# A nanobody interface on an Amycolatopsis FHA domain

The surface covered by the binder was a patch of strands and adjoining loops on an FHA domain-containing protein from Amycolatopsis, where hydrophobic side chains lay among polar and charged ones. The binder was a nanobody of 118 residues. All structures, and all reported gains, losses and neutral effects, were computational estimates rather than measurements.

Target sequence: MDGAGRARLRELPAAGRLVIGRDAGADVALRHDGAASRSHAEITVGADGHVLADLGSRNGTFHNGERVGEPVPLSPGDLIRCGDTVLAVTSGGTPVSAVDGTTRS

Starting nanobody: QVKLEESGGGLVQAGGSLRLSCAASGRTFSLLLMGWFRQTPGKERELVAAIFRRDGYTHYADSVKGRFTISRDNAKSTVYLQMNSLKPEDTAVYYCAAPLKGRPGFYWGPGTQVTVSS

Backbone model:
Amino acid sequence: MDGAGRARLRELPAAGRLVIGRDAGADVALRHDGAASRSHAEITVGADGHVLADLGSRNGTFHNGERVGEPVPLSPGDLIRCGDTVLAVTSGGTPVSAVDGTTRS
Amino acid sequence: QVKLEESGGGLVQAGGSLRLSCAASGRTFSLLLMGWFRQTPGKERELVAAIFRRDGYTHYADSVKGRFTISRDNAKSTVYLQMNSLKPEDTAVYYCAAPLKGRPGFYWGPGTQVTVSS
């Protein structure tokens, strides 16, 4: 977790859920973003790759500028906005990009 | 469909400035966000800057903060990237990007080469 208050994509746990928000327990901490909710959004690893969902945030979660209603799939290079924070989805070097859905859920 | 056309690239000495322009045409819905990415051979494209239509919010990669400014002319559907204090490390092909409608990914322009000589 980035303790400097900047939001960055980071290595996900091998079991694929990543919570984005202001809460200290969030996997991607937005601690200095007053426009972000405590539990703002999540990225999960599914059979078809990574999926972004809004967790009932006050100001919404935006995928490439579009408000997320239903969960949406992600591709490398996509931009996620929560409050005043923008996160870029990466394809290389991160376990999130490499995790597949082999454990059928 | 969205058509994106970059211009303004070229060769410049370190410390110099360039202004890139990206004209967008086609469906305006896909313009909720516009961005600039760059790519050097052998590396992935990286985000340089983005501007959001809804509120005008701008975002920059750490490597360009304070040197680059993204702006938008809503009347012309044009996005600009003012690049100041250029460094050799800024040498890349710069791509204008706008999101695909209703799905992940972006429309990309053909790119414009920026070369910064030391």
């Amino acid at each position: 977790m980035d303790g400097a208050g900047r939001a960055r994509l980071r290595e996900l746990p091998a079991a694929g859920r990543l919570v984005i928000g202001r809460d200290a327990g969030a996997d991607v901490a937005l601690r200095h973003d007053g426009a972000a909710s405590r539990s703002h959004a999540e990225i999960t690893v599914g059979a078809d790759g990574h999926v972004l969902a809004d967790l009932g945030s006050r100001n919404g979660t935006f995928h490439n500028g579009e408000r997320v209603g239903e969960p949406v799939p992600l591709s490398p290079g996509d931009l996620i906005r929560c409050g005043d924070t923008v996160l870029a989805v990466t394809s290389g070097g991160t376990p999130v990009s490499a995790v597949d859905g082999t454990t059928r859920s | 469909q969205v058509k994106l056309e970059e211009s303004g690239g070229g060769l410049v000495q370190a410390g110099g400035s360039l202004r890139l322009s990206c004209a967008a045409s086609g469906r305006t819905f896909s313009l909720l966000l516009m961005g600039w990415f760059r790519q050097t051979p052998g590396k992935e494209r990286e985000l340089v800057a983005a501007i959001f239509r809804r509120d005008g919010y701008t975002h920059y990669a750490d490597s360009v903060k304070g040197r680059f400014t993204i702006s938008r002319d809503n009347a012309k559907s044009t996005v600009y990237l003012q690049m100041n204090s250029l460094k050799p490390e800024d040498t890349a092909v710069y791509y204008c990007a706008a999101p695909l409608k209703g799905r992940p990914g972006f429309y990309w322009g053909p790119g414009t080469q920026v070369t910064v000589s030391s």

Residues are numbered sequentially along each chain, not by an antibody scheme. In the starting model, the nanobody's CDR1 loop lay against target residues N64, G65, E66 and L79. CDR2 covered the target's F62, G65, R81, D84 and V86, while CDR3 ran past its N64, P73, L74, D78 and L79. The framework also reached target L79 and S91. All substitutions were in the nanobody, and each mutant was made from, and compared with, the best design up to that point, termed the parent.

## The CDR loops around target G65

The L33V/P104L mutant altered a CDR1 leucine that rested on target N64, G65 and L79, and a CDR3 proline that met target P73 and L74. Its predicted binding was judged worse than the parent's, and it was not kept. No reliable pose was obtained, so the loss could not be traced to either the shorter side chain or the removal of the proline ring.

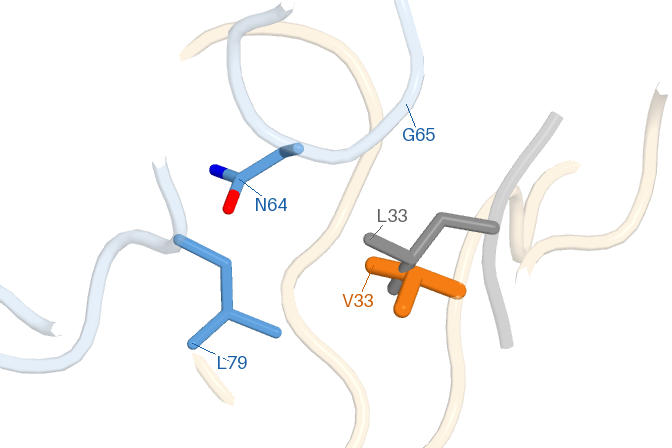
L33V beside target N64, G65 and L79, with the old side chain in gray, the new one in orange and target residues in blue. Dashes in these pictures mark polar contacts in a single prediction; the text follows the consensus of the predictions, so the two can differ.

CDR2 was changed by F52L/D55E. F52 had lain against target G65, R81 and V86, and D55 had formed a salt bridge with R81. A large impairment of binding was predicted, with no dependable placement of the nanobody. Although both substitutions were conservative, losing a flat ring or lengthening the acid could each have spoiled the fit around R81.

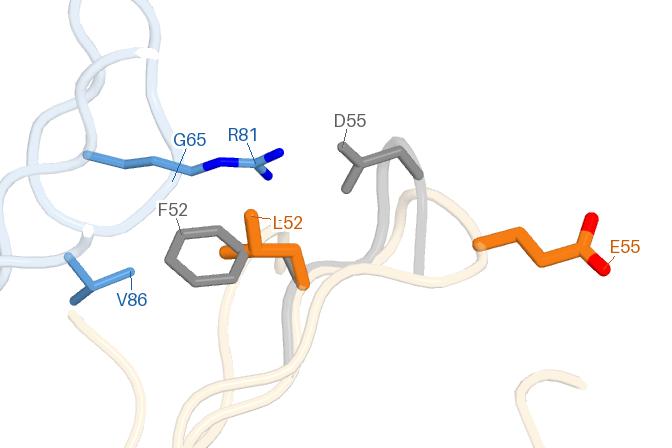
F52L/D55E laid onto the parent's pose, with target G65, R81 and V86.

L32I/R103D/G105R replaced a CDR1 leucine touching target G65 and E66, a CDR3 arginine that grazed target H63, and a glycine whose backbone hydrogen-bonded to target D78. This mutant was expected to bind about as tightly as the parent, which was retained. It adopted a different pose, however, with I32 against target D84 and V86, and both D103 and R105 making backbone hydrogen bonds to R81. The result therefore said little about tolerance of these residues in the original arrangement.

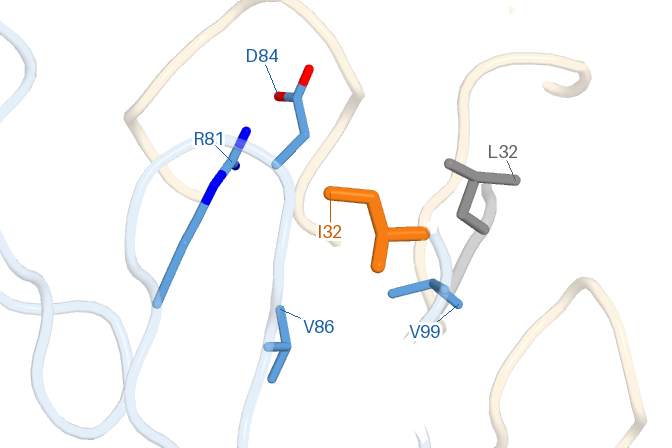
L32I, with the old binder laid onto the new pose, near target R81, D84, V86 and V99.

L32H/L33H put histidines in place of both CDR1 leucines, which together covered target residues N64 to E66 and L79. On the prediction, this was a far weaker binder than the parent, and its position on the target was uncertain. Rigid, polar imidazole rings may have been poor replacements for aliphatic side chains lying so close to the target loop.

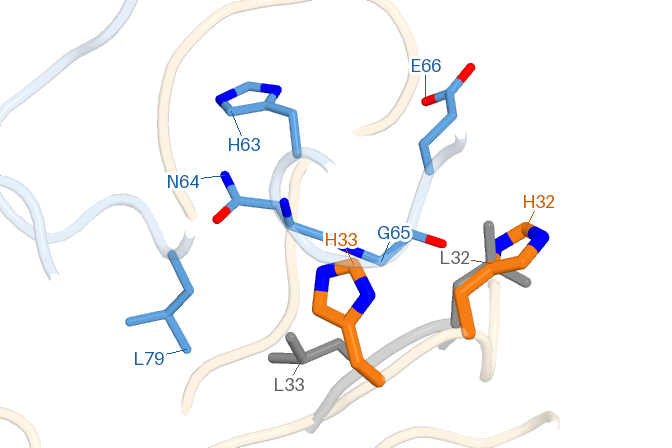
L32H/L33H laid onto the parent's pose, with target H63, N64, G65, E66 and L79.

In L33H/Y57L, the leucine over target N64, G65 and L79 was changed along with a CDR2 tyrosine, which leaned on target R81 and D84 and hydrogen-bonded to the D84 backbone. Computed binding was judged far worse, and no credible pose emerged. The recurrence of H33 cast suspicion on it, although loss of the aromatic ring at position 57 could also have been responsible.

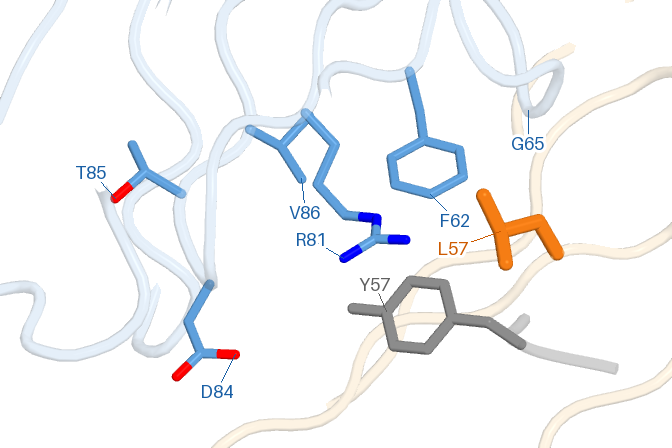
Y57L among target F62, G65, R81, D84, T85 and V86.

The same leucine, in contact with target N64, G65 and L79, was then changed by L33V alone. No net effect on binding was predicted, and the starting design remained the parent. Valine kept N64 and G65 but no longer reached L79, and the nanobody's P104 lost its contact with target L74. These contacts seemed dispensable, and the earlier result with L33V/P104L pointed to P104L, alone or in combination with the valine.

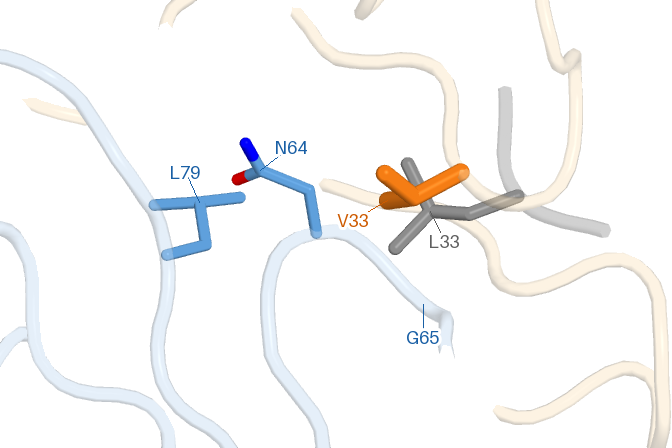
The single substitution L33V, with target N64, G65 and L79.

## CDR3 between target N64 and P73

R103S/P104K removed the arginine that brushed target H63 and the proline that sat against target P73 and L74. The mutant was expected to bind much less tightly than the parent and could not be placed with confidence. A charged lysine may have been ill suited to this nonpolar spot, though its effect was not separated from that of the serine.

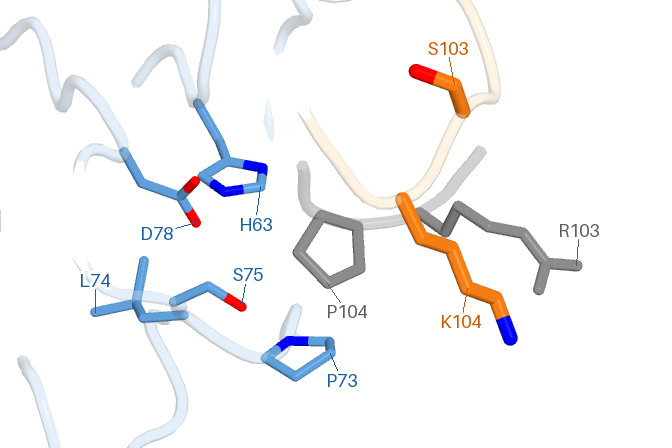
R103S/P104K near target H63, P73, L74, S75 and D78.

L33V/P104L/F106L combined the changes at the leucine over target N64, G65 and L79 and the proline by P73 and L74 with one at F106, which contacted target N64 and L79. The triple mutant was predicted to be a stronger binder and became the parent. In a shifted pose, V33 lay on N64 and G65, L106 lay on N64, and L104 touched P73 while making a backbone hydrogen bond to N64. The nanobody's W108 gained contact with target G77, whereas its P99 lost its packing on N64 and its G105 lost the bond to D78.

Only F106L distinguished this mutant from the unfavourable L33V/P104L, so leucine at position 106 was decisive in that background. The smaller side chain may have let CDR3 settle where residue 104, now with the backbone NH that proline lacks, could bond to the target.

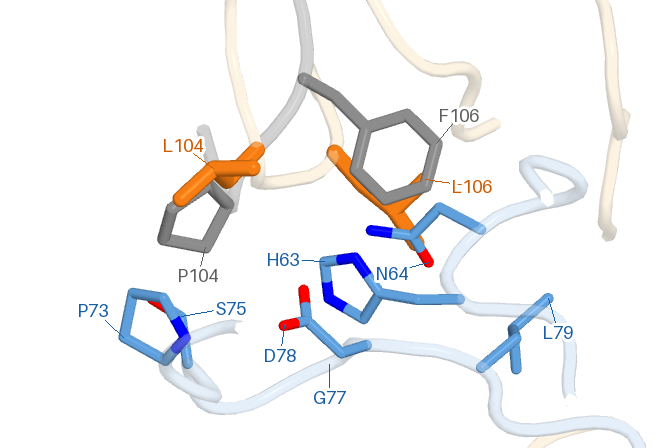
P104L and F106L, with target H63, N64, P73, S75, G77, D78 and L79.

The L32I/P99K/L106N mutant altered the leucine on target G65 and E66, a CDR3 proline now only skimming target N64, and the leucine resting on N64. Its modelled binding was judged far worse than that of the new parent. Without a trustworthy pose the cause remained open, but a charge and a polar amide had both been introduced where nonpolar residues flanked N64.

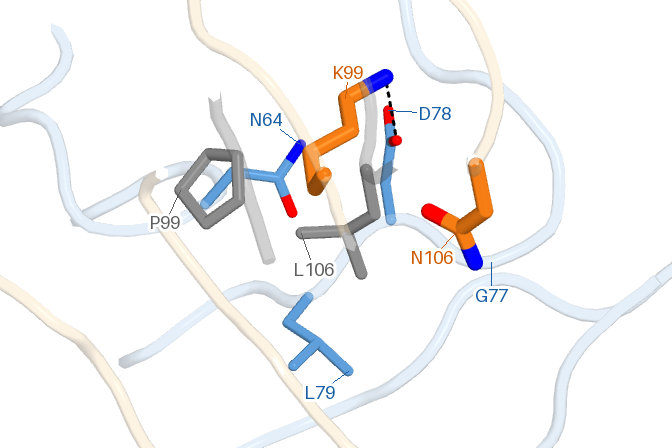
P99K and L106N near target N64, G77, D78 and L79.

## Contacts with target R81 and L79

Y57F removed only the hydroxyl from the tyrosine that lay on target R81 and D84 and hydrogen-bonded to the D84 backbone. The predicted consequence was enhanced binding, and the substitution was carried forward. The pose shifted, and F57 kept both packing contacts without the hydrogen bond. The ring thus appeared to be the useful part, and the bond may not have repaid the cost of taking the hydroxyl out of water.

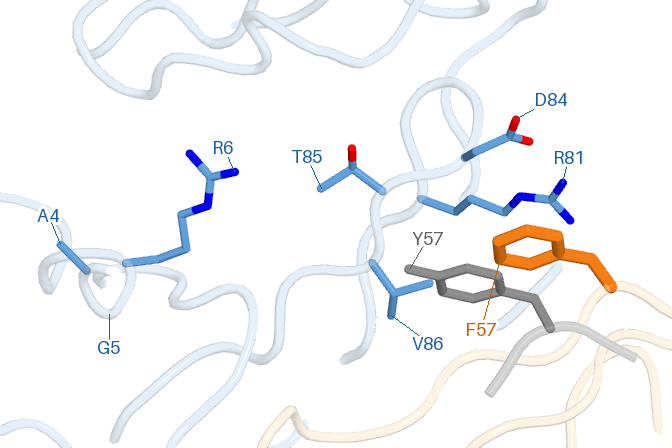
Y57F, with target residues including R81, D84, T85 and V86.

V33L restored the original leucine in place of a valine that, in the current parent, touched target N64, G65 and L79. The mutant was expected to bind less tightly, so valine was kept. With the pose shifted, leucine contacted N64 and L79 but not G65. Since the two residues had been equivalent in the starting design, the preference for the smaller one probably depended on the intervening changes in CDR3 or CDR2.

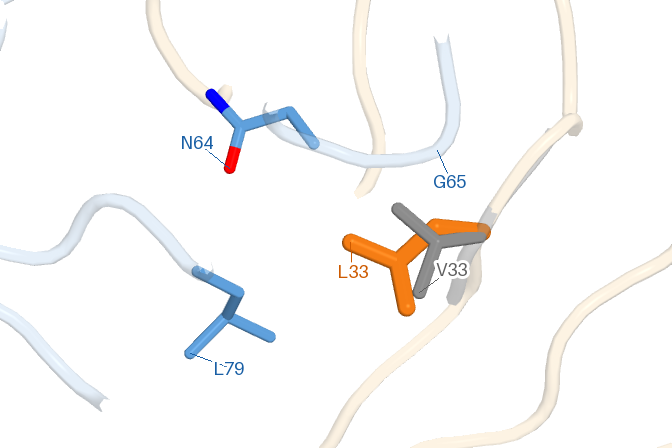
V33L, with the old binder laid onto the new pose, beside target N64, G65 and L79.

D55R reversed the charge of the CDR2 aspartate paired with target R81. It was predicted to give a weaker binder and was discarded. R55 found no stable partner on the target, the pose moved, and the nanobody's V33 lost contact with target L79. Replacing a salt bridge with two neighbouring positive charges was the likely cause.

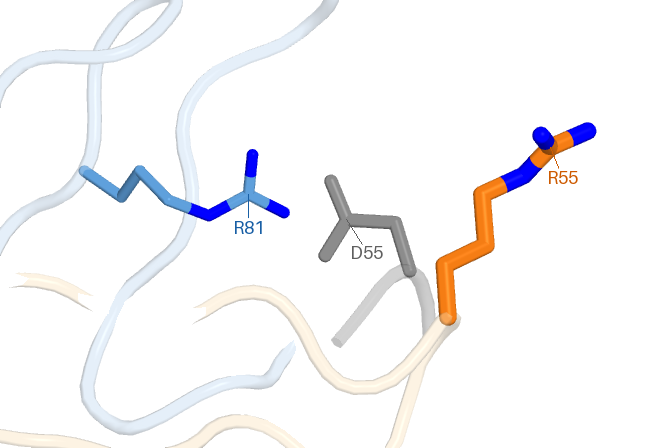
D55R and target R81.

## CDR3 and the CDR2 contact with target V86

P99L/L104A/G105R changed three CDR3 residues. P99 had made marginal contact with target N64, L104 had bonded to N64 through its backbone and touched target P73, and G105 had grazed N64 and D78. Predicted binding was judged far worse than the parent's, and no convincing pose was found. Alanine could in principle keep the backbone bond but offered less surface to P73, while the larger residues at 99 and 105 may have crowded the loop.

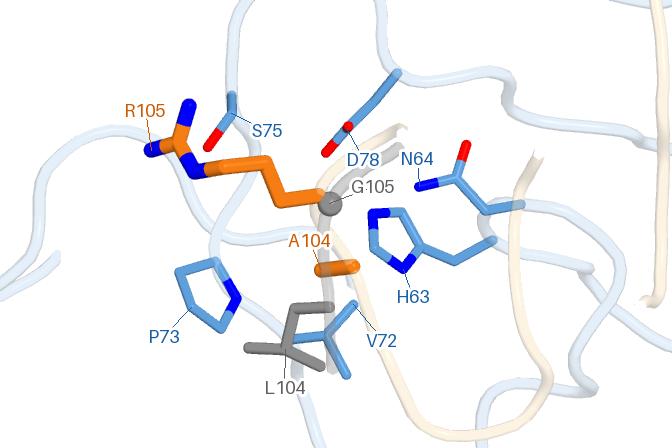
L104A and G105R laid onto the parent's pose, with target H63, N64, V72, P73, S75 and D78.

The nanobody was next changed by P99L/L104P, at the proline on the fringe of target N64 and the leucine engaging N64 and P73. A severe impairment was computed, and the complex was poorly defined. Proline at 104 could not donate a backbone hydrogen bond, but it had been accommodated in the starting design, so any penalty probably depended on the remodelled loop. P99L, shared with the previous mutant, was also a candidate.

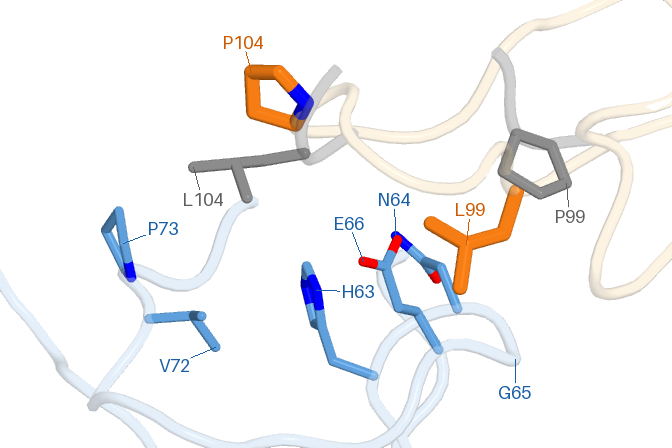
P99L/L104P laid onto the parent's pose, with target H63, N64, G65, E66, V72 and P73.

F52M exchanged the CDR2 ring spanning target G65, R81 and V86 for a flexible thioether side chain. The mutant was expected to bind far less tightly, and it yielded no reliable pose. As a single substitution, it suggested that hydrophobicity alone was insufficient here. A flat ring can lie close against a glycine and alongside an arginine in a way that methionine may not reproduce.

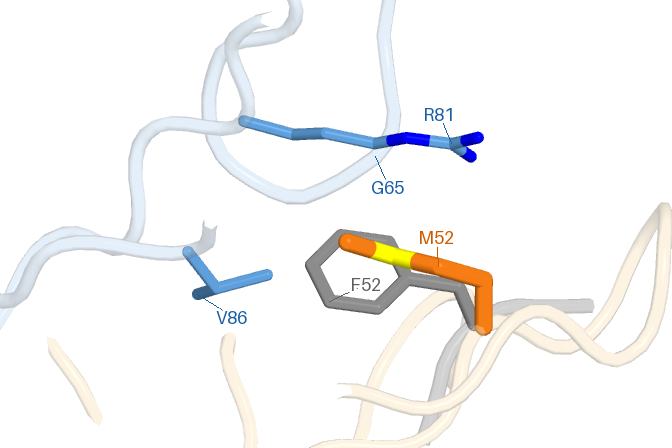
F52M with target G65, R81 and V86.

F52N placed a small amide at the same site, over target G65, R81 and V86. This too was predicted to be a much weaker binder than the parent, with no well-defined position. Taken with the methionine result, it implied a need for the size and shape of phenylalanine, which hydrogen-bonding capacity could not replace.

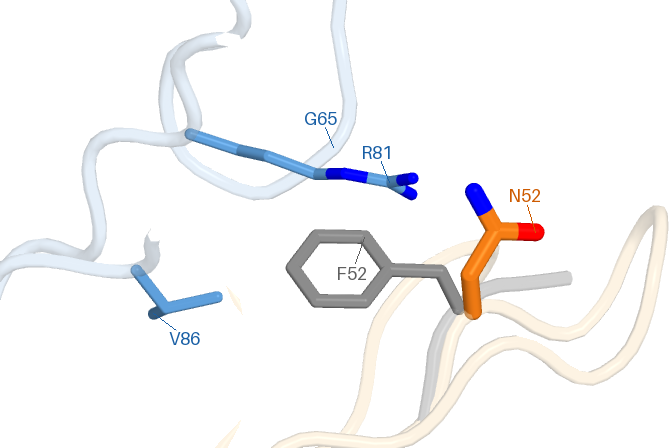
F52N laid onto the parent's pose, with target G65, R81 and V86.

The L106R mutant replaced the CDR3 leucine resting on target N64. Its computed binding was judged far worse, and no dependable model of the complex was obtained. The nearby target D78 evidently offered no compensation for the new charge. A compact nonpolar residue seemed to suit this position better than a long cationic one.

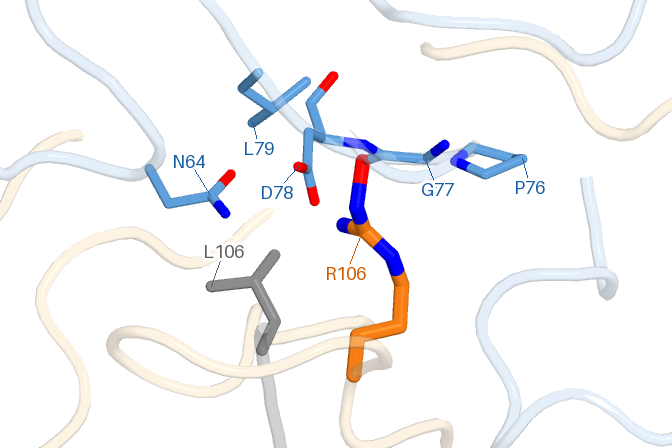
L106R near target N64, P76, G77, D78 and L79.

F52L/F57D/L104V changed both CDR2 rings, which between them covered target G65, R81, D84 and V86, and shortened the leucine at target N64 and P73. A large loss of binding was predicted, again without a credible pose. The substitutions at position 52 had already shown how sensitive that site was, and an aspartate at 57 might also have been repelled by target D84. Nothing separate could be inferred about L104V.

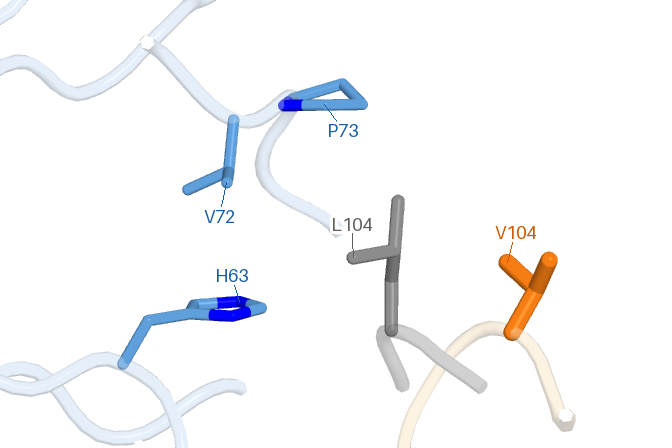
L104V laid onto the parent's pose, with target H63, V72 and P73.

P99G/G105T altered two CDR3 residues at the margin of the interface, the proline skimming target N64 and the glycine skimming N64 and D78. The mutant was expected to bind more tightly and became the parent. Both new residues still made only faint contact, G99 with N64 and T105 with target N64, S75 and D78. The pose shifted, however, and the nanobody's G102 gained a backbone hydrogen bond to target E66. Exchanging a rigid residue for a flexible one, and restricting the loop further along, may have reshaped CDR3, although neither substitution was tested alone.

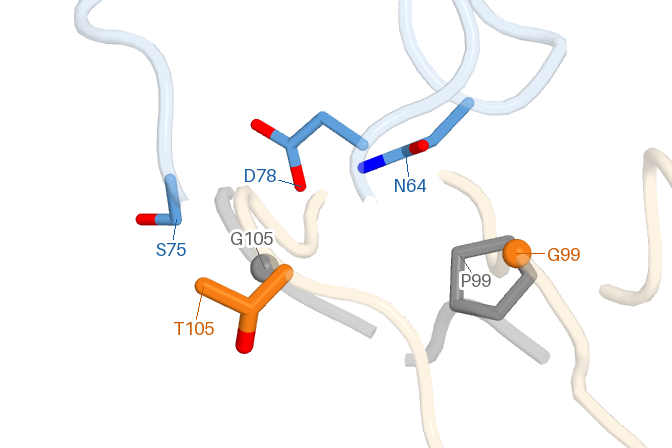
P99G/G105T with target N64, S75 and D78.

## The interface as a whole

The best design carried L33V/Y57F/P99G/P104L/G105T/F106L. It was predicted to bind far better than the starting nanobody, and its interface was modelled with confidence.

Final nanobody: QVKLEESGGGLVQAGGSLRLSCAASGRTFSLLVMGWFRQTPGKERELVAAIFRRDGFTHYADSVKGRFTISRDNAKSTVYLQMNSLKPEDTAVYYCAAGLKGRLTLYWGPGTQVTVSS

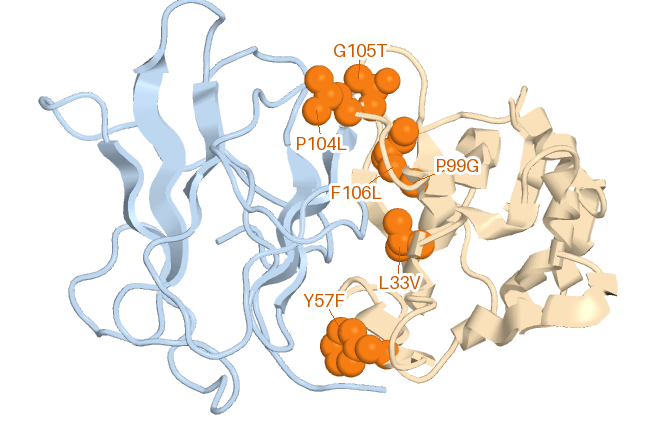
The final complex, with the target in pale blue, the binder in pale orange and the side chains that differ from the start as orange spheres.

Around target R81, the predictions favoured two aromatic rings and an acid: F52 across target G65, R81 and V86, F57 against R81 and D84, and D55 as the salt-bridge partner. Along target N64 to E66 they favoured modest aliphatic side chains, namely L32, V33 and L106, with the preference for valine depending on the rest of the design. CDR3 was best served by L104 against target P73 and by the G99/T105 pair, in a loop that made backbone hydrogen bonds to target N64 and E66.

Other nanobody contacts were never varied, so their importance remained untested. F37 and L47 covered target L79, F37 also touched G77, E44 hydrogen-bonded to S91, and H59 lay on V86. R54 rested on target F62, although its charge was close to that of R81.

The clearest things to avoid were a non-aromatic residue at position 52, arginine at 55 or 106 and, more mildly, the tyrosine hydroxyl at 57. Histidines in CDR1, long side chains at 99 and lysine at 104 were also suspect, but appeared only in combinations. Overall, the predictions favoured a binder that met R81 with flat rings and a negative charge, covered the N64 loop with compact nonpolar side chains, and relied on its CDR3 backbone for hydrogen bonds to that loop.